# Side-chain swaps in a nanobody against CbpM

The target is the chaperone modulator CbpM from Methylophaga pinxianii, possibly a single domain of the full protein. Its site comprises helical residues (D23, E24, C26, L27, R28, A33, E34, T35, M39, I71, C74, R75 and I81) and loop residues A30, L31 and P32.

Target sequence: MLNLMHQSHHKNFREQVKKVTYDEICLRCALPAETLSEMIEYGVIEPLFSSNKEEPIYFSSSSLMRVNTAIRLCRDLEVNIAGAALAIELLDEIKLLRKNLNNLQN

Starting nanobody: QVQLQESGGGLVQAGGSLRLSCAASGSISSISQMGWYRQAPGKQRELVAVIGSSSTYYADSVKGRFTISRDNAKNTVYLQMDSLRPEDTAVYYCNAVLKNSIFGQYWGQGTQVTVSS

Here is the predicted structure of the unmutated complex.
């Protein structure tokens, strides 16, 4: 059972997983490269793990949403990238805690 | 400040072509990328194509049909739209992004593209 789920999971989900490059994030989020590098430095997004050093560095497609959230935080709250990164980490933690709370109650 | 002026929109039959132009003026040395977005009635504005200093990006819905290009001497970006479909009907907006500024975006006023079947 676990092997069947692993095989099906591995094949189908790999074909459906969307990845984006550094340059694609810059273009699609309308960001200068230095700003995106700062966002990576503060942990707004992280590169996907790769054992093959010859492959380009990729990010999950969810990184586009996280970068856009950081941009809105900087614009709307007038915080810098570090502040936006902290806010996003706190929101992630709240989401996790709410999920854990719901699991205990349901 | 940057001003953007779109032109080239209009009515065209399905399968036809149009070429949009966007001329930039003002503080143009600060622009890092330019692009085209579109908004159909009742829908959110969506990215169509973007051109940076050394790379381009196209939405999946327009790949192979649309081509973005830039003429640096004229500070103008173009969108060549081939094999047009009725679903390409929208107001098309030019966009410019400034270097070294997270807030520095400018938008044109838009040009209507209507593709009849």
């Amino acid at each position: 059972m676990l092997n069947l789920m692993h095989q099906s999971h591995h094949k189908n989900f790999r074909e459906q997983v969307k990845k984006v490059t550094y340059d694609e994030i810059c273009l699609r989020c309308a960001l200068p490269a230095e700003t995106l590098s700062e966002m990576i430095e503060y942990g707004v997004i992280e590169p996907l793990f790769s054992s093959n050093k010859e492959e380009p560095i990729y990010f999950s497609s969810s990184s586009l949403m996280r970068v856009n959230t950081a941009i809105r935080l900087c614009r709307d709250l007038e915080v810098n990238i570090a502040g936006a990164a902290l806010a996003i980490e706190l929101l992630d933690e709240i989401k996790l805690l709410r999920k854990n709370l719901n699991n205990l109650q349901n | 400040q940057v001003q953007l002026q779109e032109s080239g929109g209009g009515l065209v039959q399905a399968g036809g072509s149009l070429r949009l132009s966007c001329a930039a003026s003002g503080s143009i040395s600060s622009i890092s990328q330019m692009g085209w977005y579109r908004q159909a009635p009742g829908k959110q504005r969506e990215l169509v194509a973007v051109i940076g200093s050394s790379s381009t990006y196209y939405a999946d819905s327009v790949k192979g049909r649309f081509t973005i290009s830039r003429d640096n001497a004229k500070n103008t970006v173009y969108l060549q739209m081939d094999s047009l479909r009725p679903e390409d009907t929208a107001v098309y907006y030019c966009n410019a992004v400034l270097k070294n500024s997270i807030f520095g975006q400018y938008w044109g006023q838009g040009t209507q593209v209507t593709v009849s079947s």

Both chains are numbered sequentially, without an antibody numbering scheme. All structures and binding changes here are computed, and none is measured. Each mutant is built on the incumbent, the best design so far, and compared with it.

Initially, the binder's Q33 (CDR1), V50 and Y57 (CDR2) surround target L27. Y57 also meets target E24 and R28, and framework L47 rests against R28. In CDR3, V97 contacts target A30, I102 meets target T35, I71 and C74, and F103 lies against target C74 and R75.

## Y57->M + F103->M

Where Y57->M + F103->M is made, predicted affinity slips. The original rings cover target E24, L27 and R28 from CDR2, and C74 and R75 from CDR3. Flexible methionines may replace these flat surfaces poorly, but the mutant cannot be placed reliably, so its contacts are unknown.

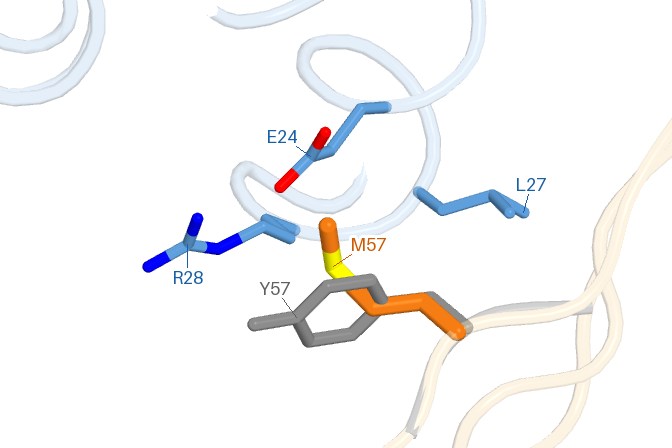
Y57->M is overlaid on the earlier pose near target E24, L27 and R28, with the old side chain gray, the new one orange and target residues blue. Here and below, any dashes link polar atoms that lie close in one sampled model; the text counts only contacts that most of the models share.

## Q33->Y + V97->I

Q33->Y + V97->I renders the binder less potent in the prediction. Q33 hydrogen-bonds to the backbone of target L27, while V97 sits against target A30. Both replacements are larger and might crowd the target loop, although no dependable complex emerges to confirm this.

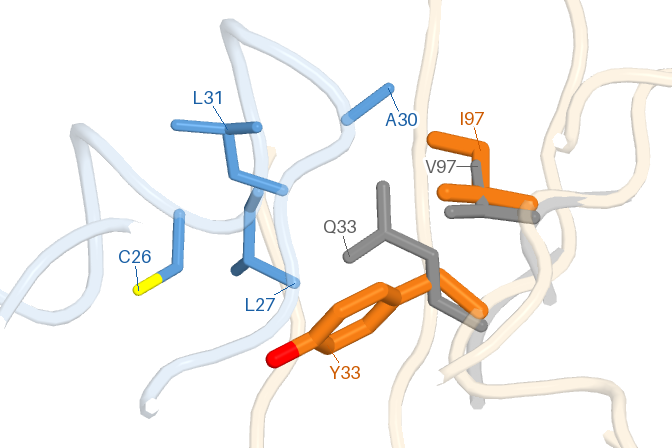
Q33->Y + V97->I is overlaid on the earlier pose near target C26, L27, A30 and L31.

## I102->A + F103->Y

In a word, the prediction for I102->A + F103->Y is worse. Alanine removes most of the side chain facing target T35, I71 and C74, and tyrosine adds a hydroxyl to the ring beside target R75. Lost hydrophobic packing is a plausible cause, but the binding geometry is unresolved.

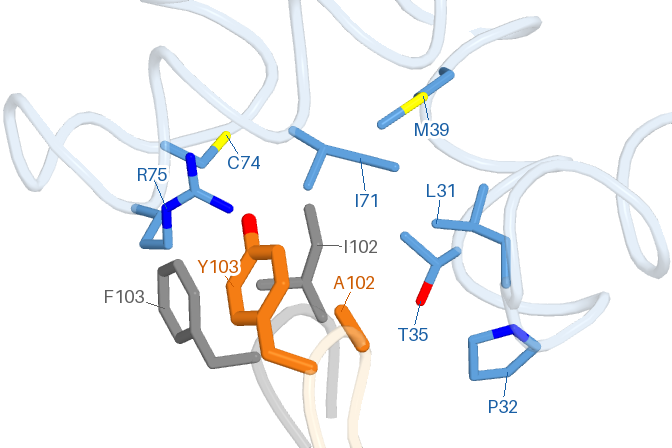
I102->A + F103->Y is shown with target L31, P32, T35, M39, I71, C74 and R75.

## G52->L + Y57->M

With G52->L + Y57->M, the binder is expected to hold the target less firmly. Leucine adds bulk where G52 only grazes target L27, and methionine again replaces the neighbouring ring. The mutant's placement is uncertain, and either CDR2 swap could be responsible.

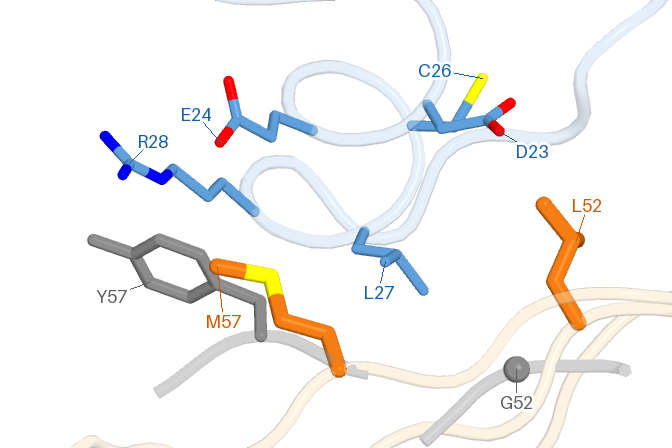
G52->L + Y57->M is shown with target D23, E24, C26, L27 and R28.

## Q33->N + F103->S

Where Q33->N + F103->S is made, predicted affinity climbs. The shorter amide stays against target L27, but its hydrogen bond moves from the L27 backbone to that of target L31. Serine gives up the ring's packing against target C74 and R75 and only brushes target I71.

Elsewhere, binder S55 gains contact with target D23, and binder I102 with target I81. Smaller side chains may let the loops seat better, though the swaps' contributions cannot be separated. This mutant becomes the incumbent.

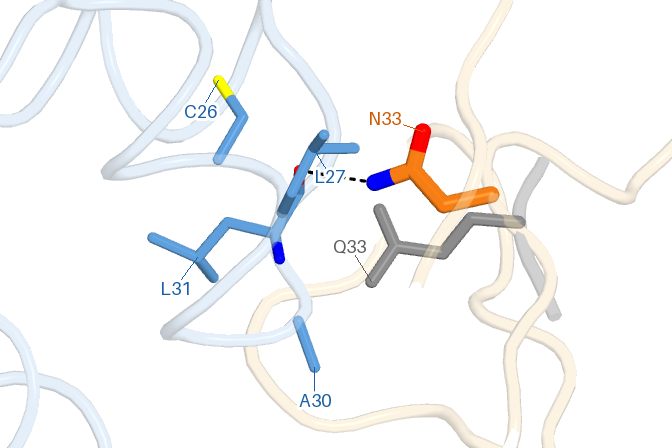
Q33->N is shown with target C26, L27, A30 and L31.

## G52->S + I102->V

G52->S + I102->V renders the binder more potent in the model. S52 skims target L27 as glycine did, and V102 keeps isoleucine's contacts with target I71, C74 and I81. Binder S55 gains a hydrogen bond to target D23. Serine may steady CDR2, or valine may fit the hydrophobic patch more easily. Both swaps are carried forward.

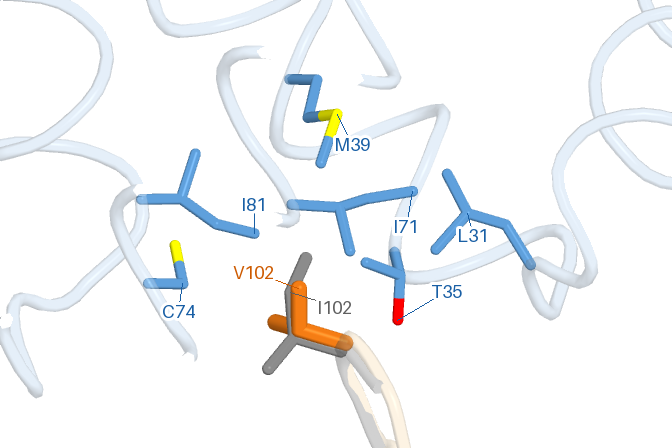
I102->V is shown with target L31, T35, M39, I71, C74 and I81.

## Y57->E + V97->P

The computed verdict on Y57->E + V97->P is much worse. In the incumbent, Y57 covers target E24, L27 and R28 and hydrogen-bonds to R28, while V97 meets target A30 and L31. Glutamate could pair with R28, but it brings negative charge near E24, and proline may distort the base of CDR3. No reliable complex is available to test either idea.

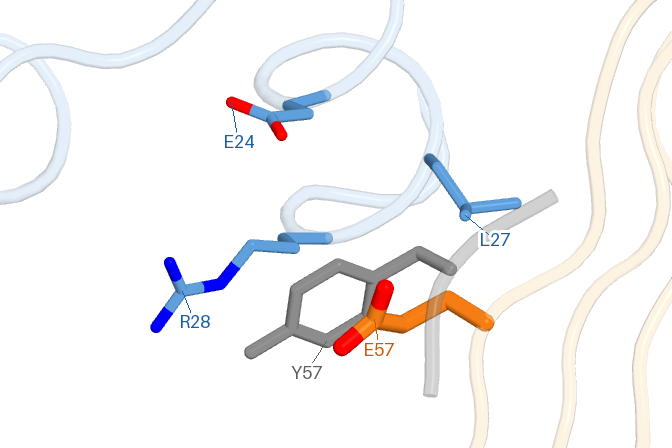
Y57->E is shown with target E24, L27 and R28.

## V50->A + S103->T

With V50->A + S103->T, the binder is predicted to hold the target far more firmly. A50 still contacts target L27 despite its smaller size. S103 only brushes target I71 and R75, whereas T103 settles against R75, and binder V102 gains contact with target T35.

Threonine's extra methyl may fill a gap beside the arginine, while alanine may allow a closer approach to L27. The pair enters the incumbent together.

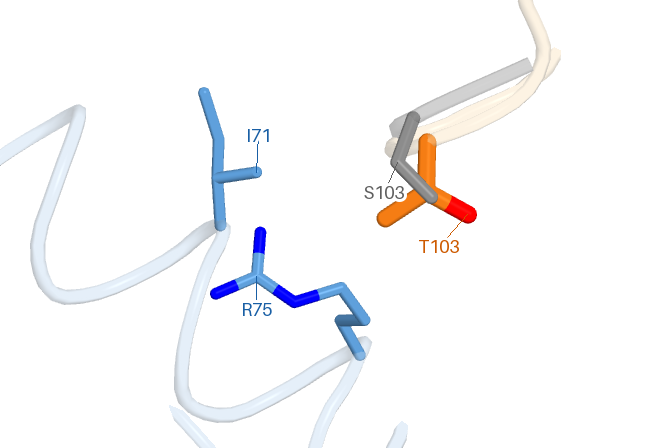
S103->T is shown with target I71 and R75.

## S52->G + N100->S

Where S52->G + N100->S is made, modelled affinity falls. Position 52 keeps its marginal contact with target L27. In CDR3, N100 rests against target E34 and forms a backbone hydrogen bond with it, but S100 makes no persistent contact. The backbone hydrogen bond between binder S101 and target T35 also disappears. Asparagine may hold this stretch in register, although reverting position 52 could contribute.

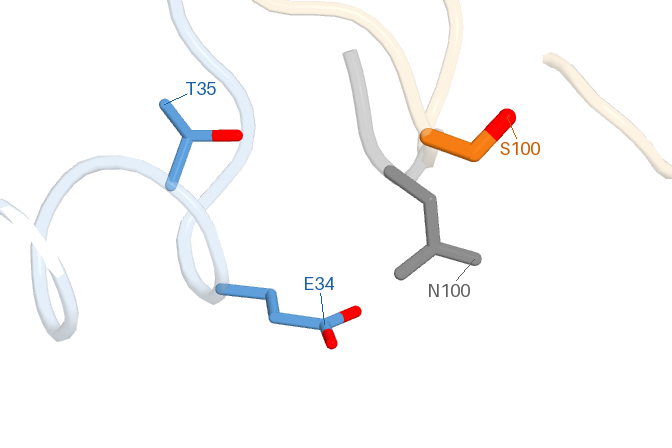
N100->S is shown with target E34 and T35.

## S52->I + L98->V

S52->I + L98->V leaves the binder less potent in the prediction. Isoleucine makes fuller contact with target L27, and position 98 remains at the fringe of target P32. Binder N33 gains a hydrogen bond to the target C26 backbone but loses its packing with L27, and binder V97 takes over contact with target P32 from binder S32. The added bulk may displace CDR1, offsetting the local gain.

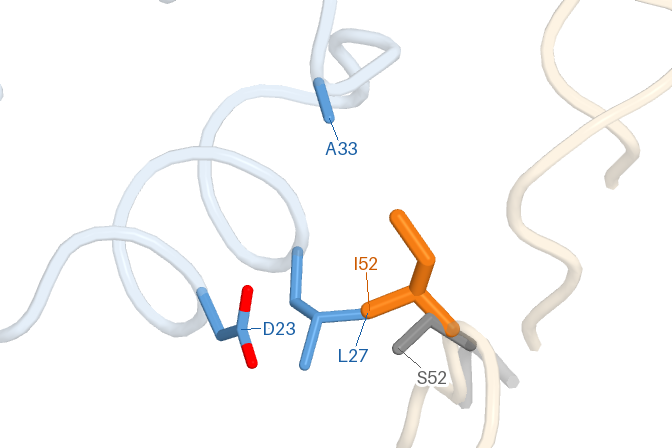
S52->I is shown with target D23, L27 and A33.

## S55->L + T56->S

In brief, S55->L + T56->S is predicted to be far worse. L55 keeps serine's contact with target D23 and extends to target L27, while position 56 still just grazes L27. These contacts do not explain so large a loss. A hydrophobic group beside the D23 carboxylate may be costly, or CDR2 may miss threonine's branched shape.

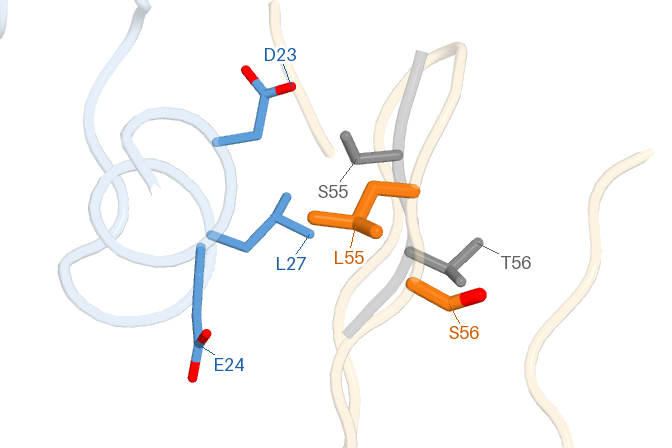
S55->L + T56->S is shown with target D23, E24 and L27.

## Y57->V + Q105->L

With Y57->V + Q105->L, the modelled hold on the target is much weaker. Valine still meets target E24, L27 and R28, and binder Y58 gains a backbone hydrogen bond with R28. In CDR3, L105 loses glutamine's faint contact with target A30. The contacts alone do not account for the drop, but valine probably covers less of the helix than tyrosine does.

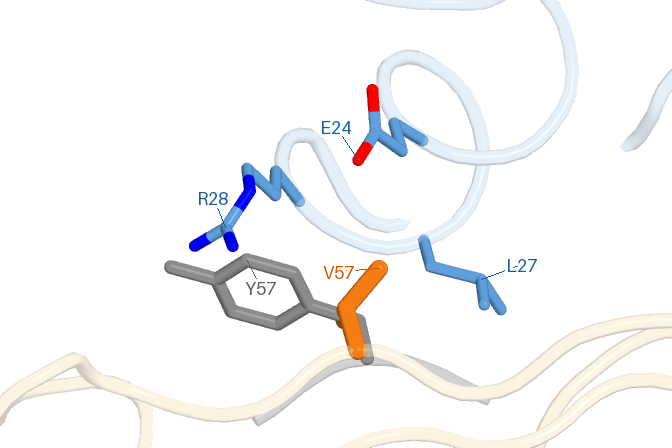
Y57->V is shown with target E24, L27 and R28.

## S52->Y + Y57->D

Where S52->Y + Y57->D is made, predicted affinity drops sharply. A large ring replaces the serine bordering target L27, and a short carboxylate replaces the ring spanning target E24, L27 and R28. Crowding and charge repulsion are both possible, but the mutant has no trustworthy placement.

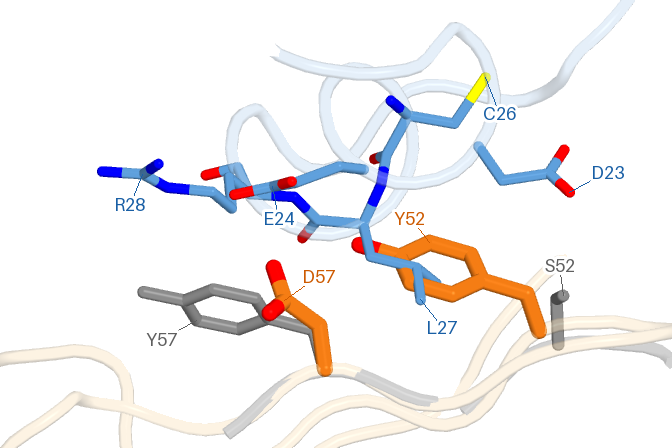
S52->Y + Y57->D is overlaid on the earlier pose near target D23, E24, C26, L27 and R28.

## S101->R + V102->P

S101->R + V102->P renders the binder far less potent in the model. R101 loses serine's backbone hydrogen bond with target T35. P102 leaves the patch formed by target I71, C74 and I81, only skimming target L31, P32 and T35. Binder N100 also releases target E34, and binder T103 releases target R75. Proline's constrained backbone or arginine's bulk may reshape the whole CDR3 tip.

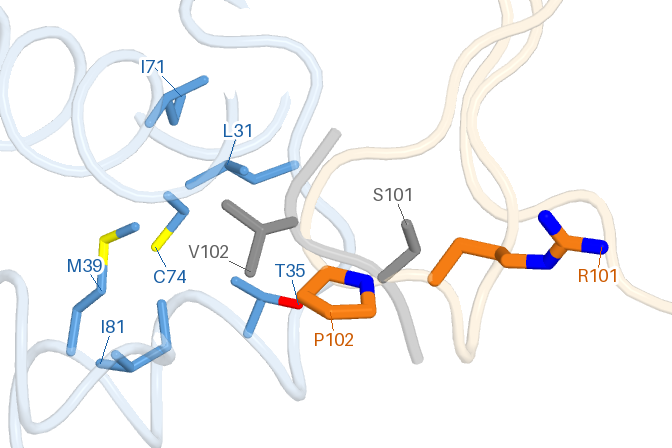
S101->R + V102->P is shown with target L31, T35, M39, I71, C74 and I81.

## N33->P + V102->I

The computed result for N33->P + V102->I is much worse. Proline stays against target L27 but has no donor for the hydrogen bond to the target L31 backbone. I102 keeps target C74 and I81 while losing T35 and I71. Binder V97 gains target P32, but binder S32 loses it, and binder N100 detaches from target E34. Both CDR1 and CDR3 appear to shift.

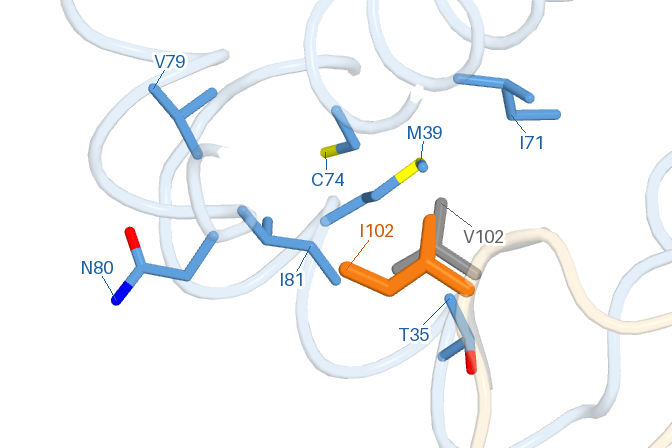
V102->I is shown with target T35, M39, I71, C74, V79, N80 and I81.

## I51->V + L98->M

With I51->V + L98->M, the binder is expected to hold the target about as firmly. Before and after, position 51 only grazes target L27 and position 98 only grazes target P32. Conservative hydrophobic swaps at these margins seem to matter little, and the incumbent stays.

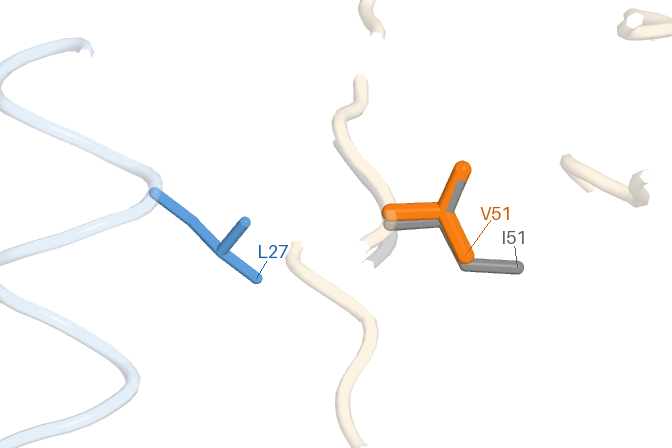
I51->V is shown with target L27.

## V102->I + T103->F

Where V102->I + T103->F is made, modelled affinity declines. The swaps restore the starting residues at both positions. F103 spreads over target I71, C74 and R75, whereas threonine contacts R75 alone. I102, however, leaves target I71, C74 and I81 and retains only slight contact with target L31 and T35. The larger residues may compete for the same patch.

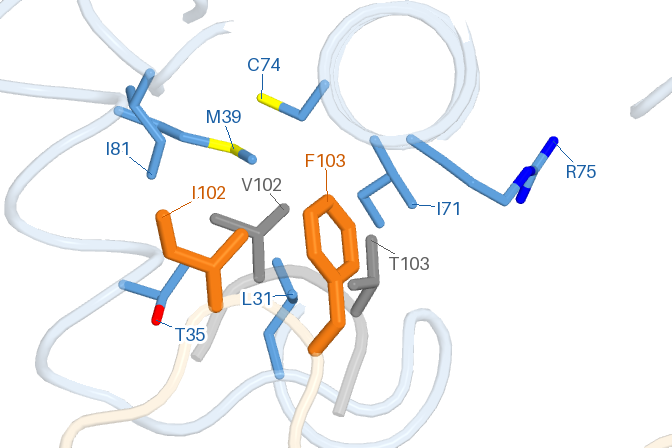
V102->I + T103->F is shown with target L31, T35, M39, I71, C74, R75 and I81.

## S54->T + S55->G

S54->T + S55->G leaves predicted potency essentially unchanged. T54 forms a hydrogen bond with target D23, which S54 only brushes. G55 gives up serine's contact with D23 and lightly touches target L27. The gain and loss may cancel, and the incumbent is retained.

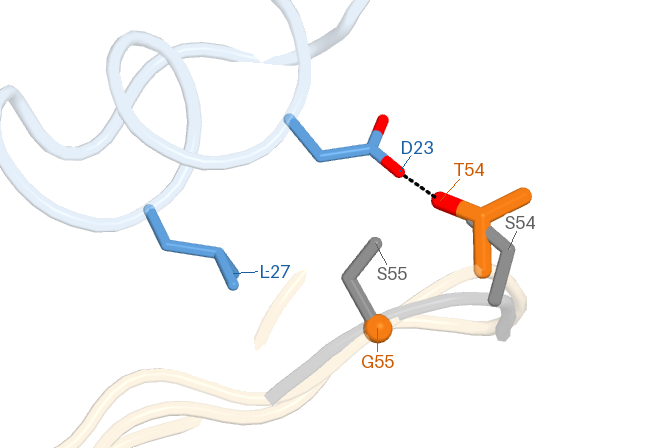
S54->T + S55->G is shown with target D23 and L27.

## S32->N + I51->P

In short, S32->N + I51->P is predicted to be far worse. Binder S32 lies against target P32, where asparagine may be too large. I51 has little contact with target L27, but proline could disrupt the strand leading into CDR2. Neither explanation can be checked, because the complex is poorly defined.

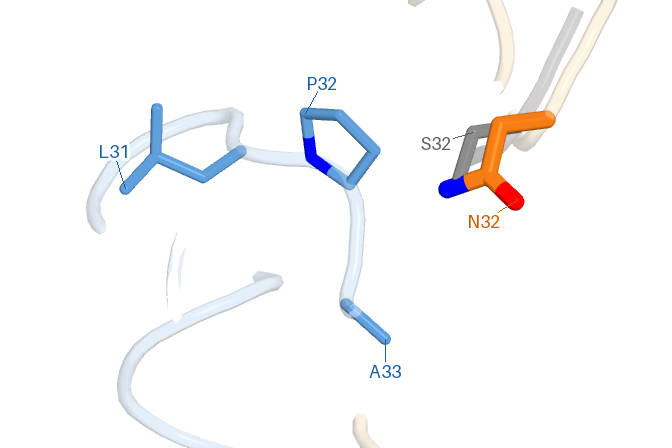
S32->N is overlaid on the earlier pose near target L31, P32 and A33.

## The final design

The best design is the mutant produced by V50->A + S103->T. Relative to the start, it carries Q33->N + V50->A + G52->S + I102->V + F103->T. It is predicted to bind far better, and its interface is modelled with confidence.

Final sequence: QVQLQESGGGLVQAGGSLRLSCAASGSISSISNMGWYRQAPGKQRELVAAISSSSTYYADSVKGRFTISRDNAKNTVYLQMDSLRPEDTAVYYCNAVLKNSVTGQYWGQGTQVTVSS

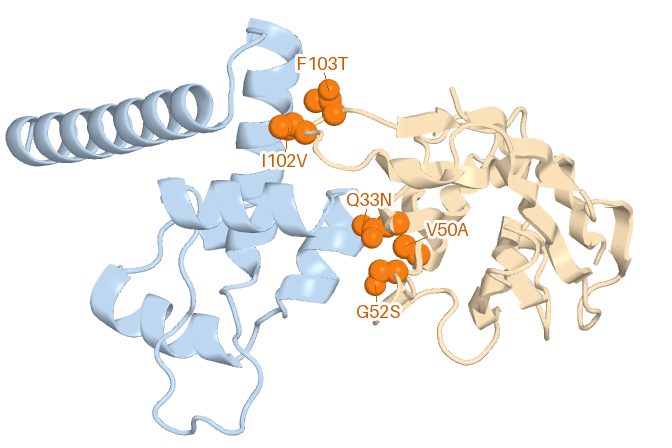
The final complex shows the target in pale blue and the binder in pale orange, with side chains that differ from the start as orange spheres.

## What the predictions favor against CbpM

Because swaps come in pairs, individual preferences remain inferences. Around target L27, the predictions favor small residues at binder positions 50 and 52, alanine and serine, beside the broad ring of Y57. That tyrosine also spans target E24 and R28, with binder L47 alongside R28. Every mutant replacing it fares worse.

Along the target's A30 to P32 loop, the favored arrangement has binder N33 hydrogen-bonding to the L31 backbone, S32 against P32, and V97 against A30 and L31. Near target D23, a small hydroxyl residue at binder position 54 or 55 appears suitable.

In CDR3, the predictions favor N100 and S101 making backbone hydrogen bonds with target E34 and T35. A compact valine at binder position 102 fits among target T35, I71, C74 and I81, with threonine at 103 against target R75.

The features to avoid are bulk at binder positions 52, 55 and 103, acidic or aliphatic replacements for Y57, and proline at 33, 51, 97 or 102. Positions 51 and 98 tolerate the conservative pair valine and methionine. Overall, the model favors compact side chains that let the loops seat together, even where a larger residue would add local contact.